The target is cleavage and polyadenylation specificity factor subunit 5 from Acanthocheilonema viteae.

Target sequence: MSDRDEFQSSAHNGEQQTLDSVISFDQIDPPPSPEDEQCLELRREYENDGMIRTIKAVLLGYQNSAVHVLVIKSKTDETQNWSKLPTVSLYPDEDEIDGMKRLLVQVMGLTEESAEAICKVRHVVAKWWRPNFEKEIYPYIPSHITKPKEMIKLIAVNLPKSAVFTIPKNSLLIAAPLFEIYDNVNEYGAIIANLPHVLGRFEFIYNP

Starting minibinder sequence: RIVSTEEFELDDGRSLYVARFDDGRVVRVPYARDGDRVRLQFDPRDLSFLRLRVTEDDDDLTVEILGN

The predicted pose of the binder on its target:
Amino acid sequence: MSDRDEFQSSAHNGEQQTLDSVISFDQIDPPPSPEDEQCLELRREYENDGMIRTIKAVLLGYQNSAVHVLVIKSKTDETQNWSKLPTVSLYPDEDEIDGMKRLLVQVMGLTEESAEAICKVRHVVAKWWRPNFEKEIYPYIPSHITKPKEMIKLIAVNLPKSAVFTIPKNSLLIAAPLFEIYDNVNEYGAIIANLPHVLGRFEFIYNP
Amino acid sequence: RIVSTEEFELDDGRSLYVARFDDGRVVRVPYARDGDRVRLQFDPRDLSFLRLRVTEDDDDLTVEILGN
């Protein structure tokens, strides 16, 4: 029996208690049918396809010898402290590079030719793992976890000159220099705020 | 910062947002509606600390650069 109750019975309550716990009974009230169906869907996907593989794009712009990361902040997140990297989940058996190209075309609106060209020079700069069906993610696999539910891989590419992008309406596109995002978890969240640490180990093709 | 902004209509039907800065820099952003998204063009290498906000008020689509 595959059940999403394990997701809820994990005792972490992370996602539902972002809150958290403030008193969030409304989501878990029976029939917390959204909650029950959500748990079933998450577990069903895992049972069908195994660990979810997610690609996040680190889109690098280069200005005055300073590296900038492209970040999107939607209007619904204006009261939250997080900005987002462009993201896709890979299809089963989809190659990571094919998935990155698909992200560039479908999420960012690049042409297939531009996506192909940009991906020729790419770097995997970080991995994060989701150990349980919960919101918590870590830049390592926690002890005792043998079956992480999601792996998130950050792939960095250099943006072309004069790029064309598609972004959601009522959003903010930010080209943020590394010094602004450094350890700035409140504005950017853990993944983005950690980028200066991981990018500092890479030599980029365009020398500043 | 920004000392002036202008909007133009391009021959291909897109809009063009132009912002002029007090240091002489000029940023040009062609844009157009693309379904429930916005397609915009820019050179990210020229856009230090760029913060581009896309806003839709009913039937009007606006692109603007926010201050650093």

All structures and outcomes here are computed predictions, and none comes from an assay.

Design 1 changes the starting binder from R to E at position 33 and from S to A at position 48. Binder R33, on strand 3, sits near the like charge of target K169, while S48, in a loop, hydrogen-bonds through its backbone to target Q63. The design ranks better and becomes the parent, the best so far, on which further substitutions are made. E33 forms a salt bridge with K169, and A48 rests against target Q63 and H68. Turning repulsion into attraction is a plausible cause, although neither substitution is tested alone.

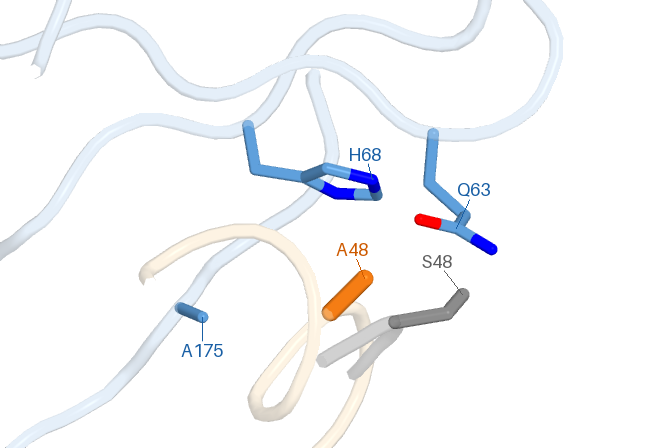
S to A at position 48, with target Q63, H68 and A175; in close-ups the old side chain is gray, the new one orange and target residues blue. Each close-up shows one of several predicted models, with close polar atoms joined by dashes; some don't hold up in repeat predictions, and the text doesn't count them.

Design 2 substitutes A to S at position 48 and L to P at position 61. In the parent, A48 contacts target Q63 and H68, and L61, on strand 6, grazes target K169. Affinity is expected to fall sharply. S48 regains its backbone bond to Q63 and P61 meets K169, but binder E56 loses its salt bridge to that lysine. Proline lacks a backbone hydrogen-bond donor and may distort the strand.

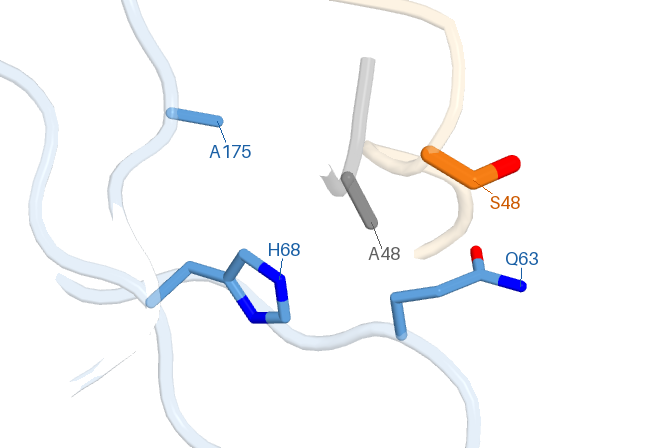
A to S at position 48, with target Q63, H68 and A175.

Design 3 combines F to W at position 42, L to V at position 47 and R to Y at position 51. Binder F42, on strand 4, lies against target F165 and L173; loop residue L47 hardly reaches target A175; and R51, on strand 5, forms a salt bridge with target E180. It ranks far worse. W42 contacts target L70, L159 and F165, V47 makes a backbone bond to target Q63, and Y51 keeps only a hydrogen bond to E180. The bulkier ring or the lost charge pair could be responsible.

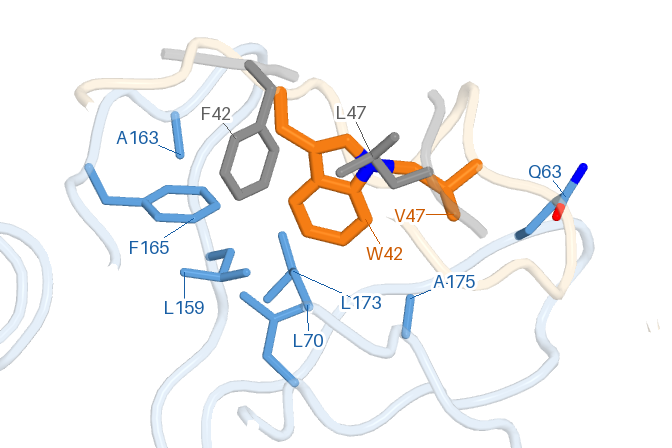
F to W at position 42 and L to V at position 47, with target Q63, L70, L159, F165, L173 and A175.

Design 4 carries Q to S at position 41, L to F at position 50 and T to L at position 55. Binder Q41 hydrogen-bonds to target S162, L50 pairs its backbone with target A175, and T55 scarcely touches target N170. Together the substitutions are expected to reduce affinity. F50 adds packing against A175 and L55 remains peripheral, while S41 loses the S162 bond and binder F49 loses a backbone bond to A175. These losses may outweigh the extra packing.

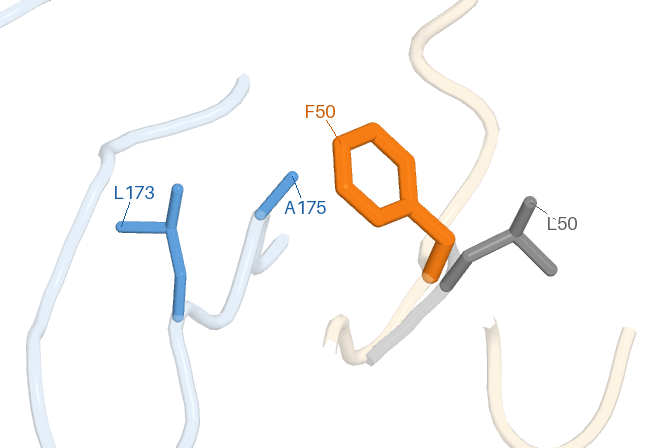
L to F at position 50, with target L173 and A175.

Design 5 introduces P to A at position 44, D to N at position 46 and I to V at position 65. Binder P44, in the loop after strand 4, touches target L159, whereas D46 and I65 have no stable target contact. This combination is expected to enhance affinity and becomes the parent. The A44 backbone bonds to target Y62 and K161, the N46 backbone bonds to Y62, and binder D43 gains a salt bridge with K161. V65 makes no lasting contact. Removing proline frees a backbone amide and may help the loop settle against the target, though the contributions cannot be separated.

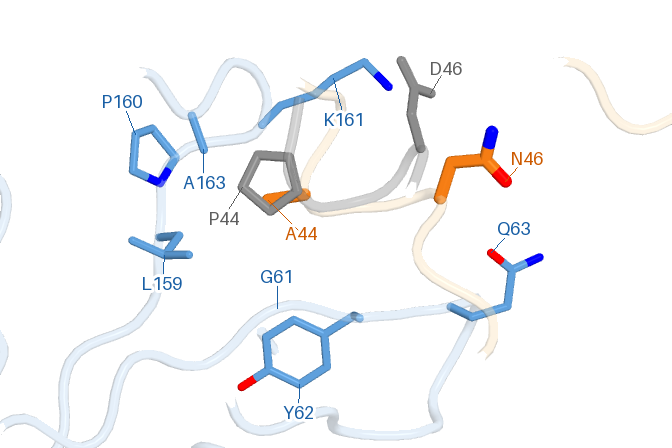
P to A at position 44 and D to N at position 46, with target Y62, L159 and K161.

Design 6 substitutes N to D at position 46 and L to R at position 47. Both parent residues make backbone bonds to target Y62, and L47 now lies against target G61, Y62, H68 and A175. The result ranks far worse. D46 has no persistent contact, R47 only brushes H68, and the salt bridge from binder D43 to target K161 disappears. A charged side chain probably suits the largely nonpolar site of L47 poorly.

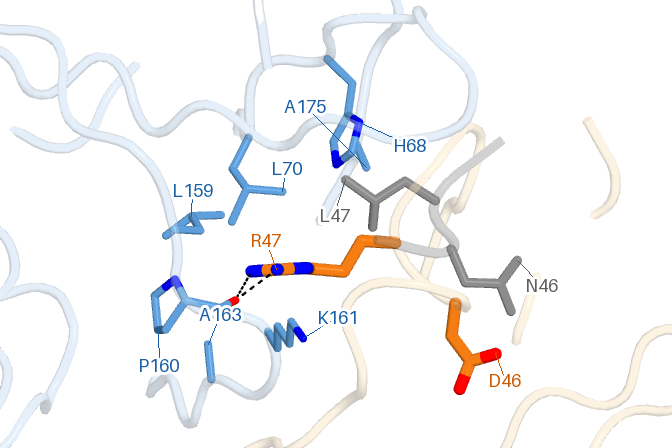
L to R at position 47 and N to D at position 46, with target H68, L70, K161 and A175.

Design 7 pairs V to L at position 38 with L to F at position 47. Binder V38 bonds through its backbone to target I167, and L47 fills the site beside target Y62 and H68. A large reduction in affinity is expected. L38 preserves the backbone pairing. F47 reaches target L70 and L159 but drops the backbone bonds to target Y62 and Q63, and binder D43 again loses target K161. The rigid ring may displace the loop.

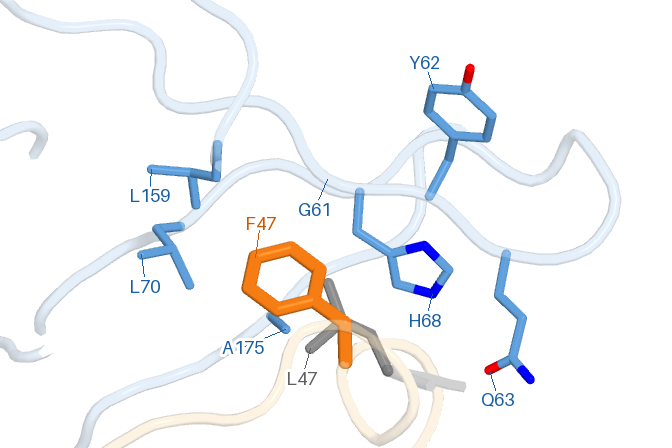
L to F at position 47, with target Y62, Q63, H68, L70 and L159.

Design 8 has N to L at position 46 and A to N at position 48. In the parent, N46 bonds to the target Y62 backbone, and A48 only skims target Q63 and H68. It ranks far worse. N48 gains hydrogen bonds to Q63, but L46 and binder A44 lose their bonds to Y62, and binder D43 separates from target K161. Asparagine at 46 may support a loop shape that leucine and aspartate favor less.

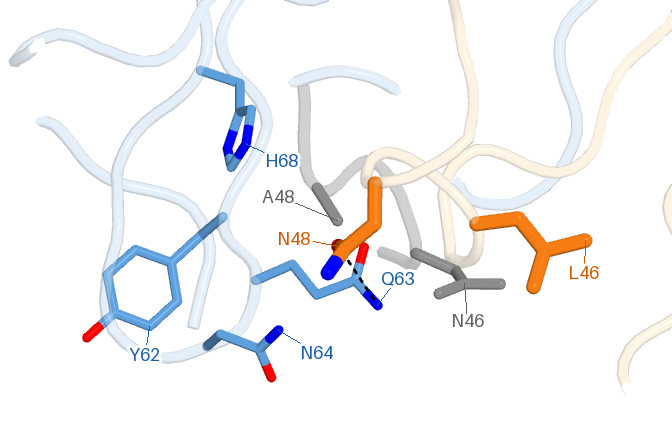
A to N at position 48 and N to L at position 46, with target Y62, Q63, N64 and H68.

Design 9 substitutes A to S at position 48 and F to Y at position 49. Binder A48 lightly touches target Q63 and H68, and F49 covers target I174, A176, P177 and E180. Its rank is essentially unchanged, and the parent is kept. S48 hydrogen-bonds to Q63, while Y49 hydrogen-bonds to E180 but loses packing on I174 and A176, so gains and losses may cancel. Serine appears tolerable at 48, which points toward the proline as the problem in design 2.

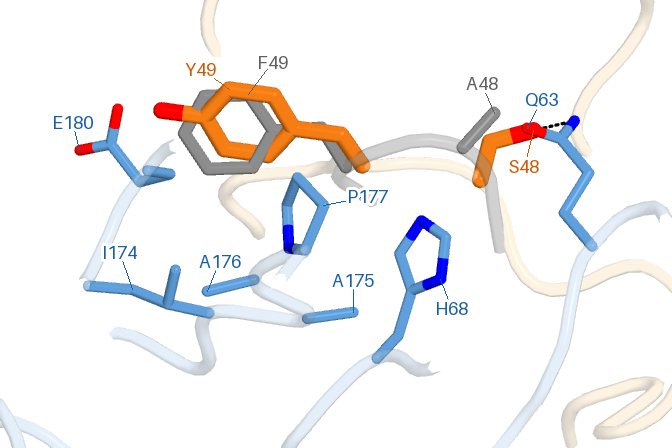
F to Y at position 49 and A to S at position 48, with target Q63, I174, A176, P177 and E180.

Design 10 makes R to W at position 37 and L to M at position 47. Binder R37 hydrogen-bonds to target V107 and T166 and lies along T166, I167 and P168; L47 sits by target Y62 and H68. Expected affinity stays about the same, so neither substitution is carried forward. W37 keeps the packing without the hydrogen bonds, suggesting that those bonds are dispensable. M47 reproduces the contacts of leucine, as might be expected of a flexible nonpolar chain of similar size.

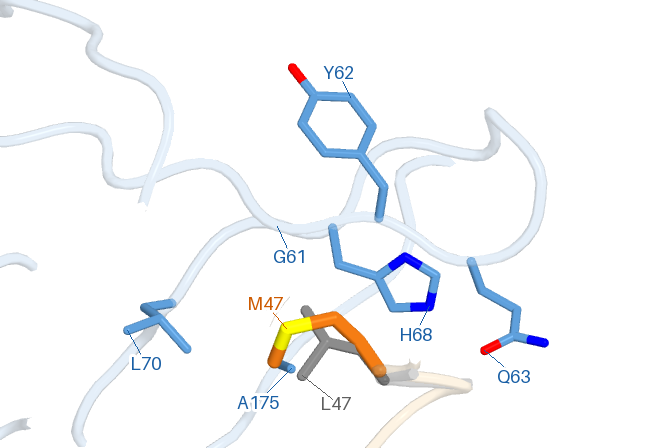
L to M at position 47, with target G61, Y62, Q63, H68 and A175.

Design 11 combines D to E at position 36 with L to Y at position 66, both in loops. Binder D36 just reaches target P168 and K169, and L66 rests on target L172. The pair ranks far worse. E36 adds a backbone bond to K169 and Y66 stays on L172, so the local contacts do not explain the result. Elsewhere, binder D43 and A44 lose their bonds to target K161 and Y62, respectively.

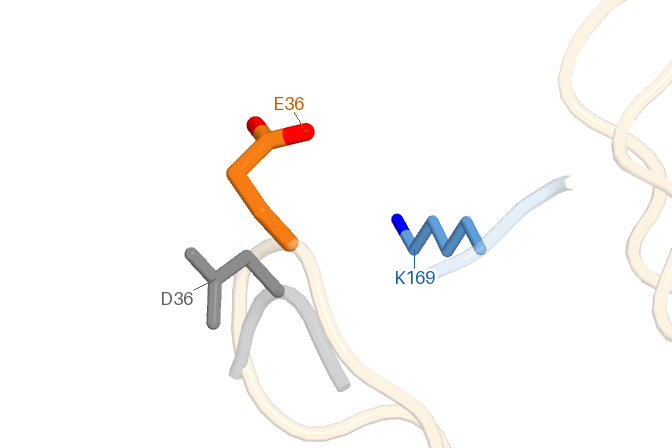
D to E at position 36, with target K169.

Design 12 substitutes R to L at position 45 and L to D at position 50. Binder R45 lies against target Y62 and K161 and hydrogen-bonds to the target L159 backbone, while L50 pairs with target A175. The substitutions are expected to reduce affinity greatly. The binder can no longer be placed reliably, so new contacts cannot be assigned. Losing the arginine's bond or putting a charge near nonpolar target residues could each contribute.

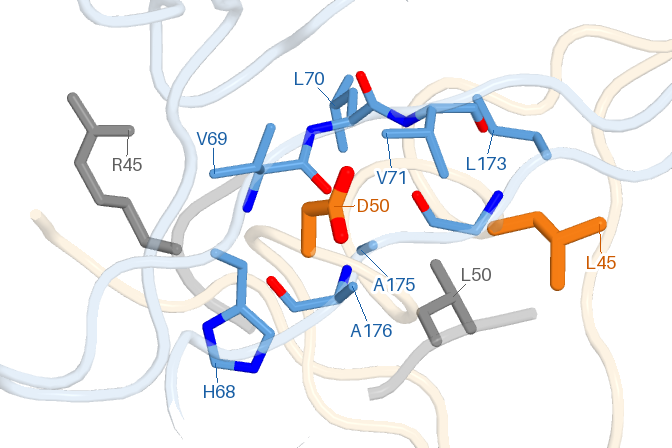
R to L at position 45 and L to D at position 50, laid onto the parent's pose, with target L70, L173, I174 and A175.

Design 13 carries R to T at position 45, R to W at position 51 and L to W at position 66. In the parent these residues contact target Y62 and K161, I174, and L172, respectively. This design ranks far worse, and its position on the target is uncertain. Replacement of R45 is shared with design 12, hinting that the arginine matters, but the tryptophans may also crowd the interface.

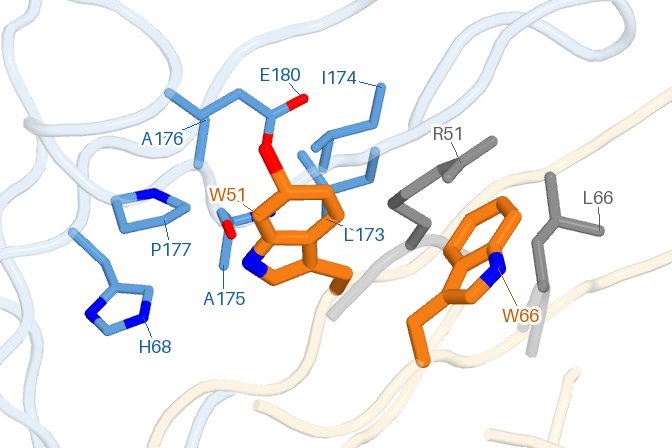
R to W at position 51 and L to W at position 66, with target L173, I174 and E180.

Design 14 substitutes Y to L at position 17 and L to V at position 52. Binder Y17, on strand 2, makes no stable target contact; L52, on strand 5, meets target L173 through both backbone and side chain. Affinity is expected to rise, and the design becomes the parent. L17 also stays clear of the target. V52 keeps only the backbone bond, while binder L40 now reaches L173 and binder V54 touches target K169. The smaller, strand-favoring valine may let its neighbors fit more closely, although an effect of L17 on the fold is also possible.

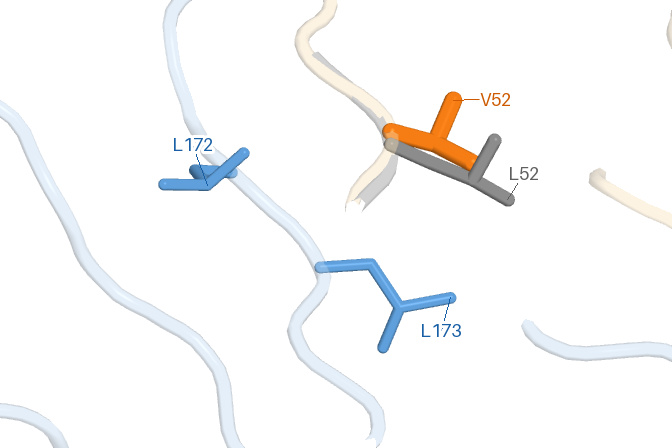
L to V at position 52, with target L172 and L173.

Design 15 introduces E to M at position 33, R to F at position 37 and L to M at position 40. Binder E33 forms the salt bridge with target K169, R37 lies along target T166 to P168, and L40 contacts target I167 and L173. It ranks far worse. M33 loses contact with the target, F37 leaves I167, and M40 leaves L173. Binder D36 picks up a salt bridge to K169, but this apparently cannot offset the lost charge pair and packing.

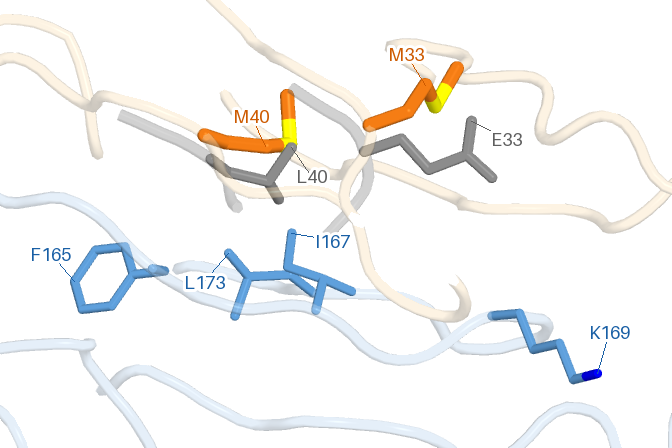
L to M at position 40 and E to M at position 33, with target I167, K169 and L173.

Design 16 combines A to S at position 48, V to L at position 52 and V to A at position 54. Binder A48 grazes target Q63 and H68, V52 pairs with target L173, and V54 sits against target I167 and K169. A steep loss of affinity is expected. S48 hydrogen-bonds to target Q63 and N64, and L52 regains L173 as binder L40 loses it. A54 keeps its backbone bonds but gives up its packing. Since serine is tolerated in design 9, the strand 5 substitutions are the likelier cause.

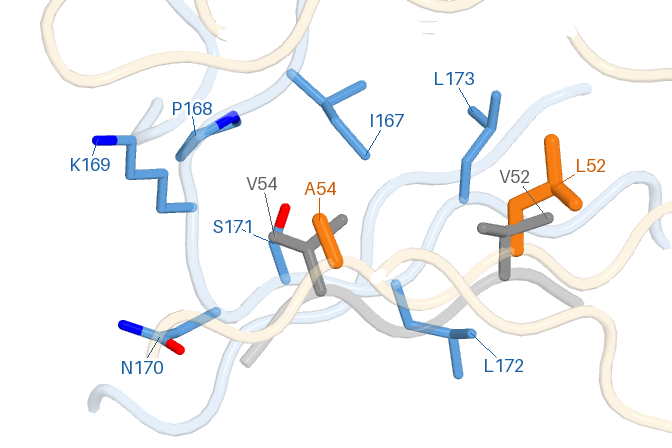
V to A at position 54 and V to L at position 52, with target I167, K169 and L173.

Design 14 is the best overall and ranks far better than the start, with a confidently predicted interface. It retains the substitutions of designs 1, 5 and 14, giving binder L17, E33, A44, N46, A48, V52 and V65.

Final sequence: RIVSTEEFELDDGRSLLVARFDDGRVVRVPYAEDGDRVRLQFDARNLAFLRVRVTEDDDDLTVEVLGN

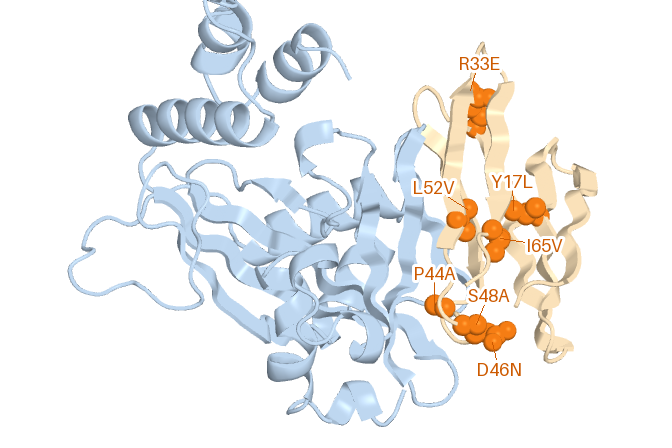
The final complex, with the target in pale blue, the binder in pale orange and side chains that differ from the start as orange spheres.

For this target, the predictions favor a binder whose strands pair with the target backbone: positions 38, 40 and 42 with target I167, F165 and A163, and positions 50, 52 and 54 with target A175, L173, S171 and N170. Nonpolar binder residues L40, F42 and V54 cover target F165, I167 and L173, with a compact valine at 52. Acidic side chains suit the target lysines, with binder E33 and E56 at K169 and D43 at K161.

In the loop between the strands, the predictions favor A44, R45 and N46 against target Y62 and K161, leucine or methionine at 47, a small residue at 48 and an aromatic ring at 49. They argue against a positive charge at 33, proline at 44 or 61, a charged, aromatic or shorter side chain at 47, aspartate at 50, bulky aromatics at 51 or 66, and alanine at 54. Because every design changes several residues at once, these preferences are inferred from combinations.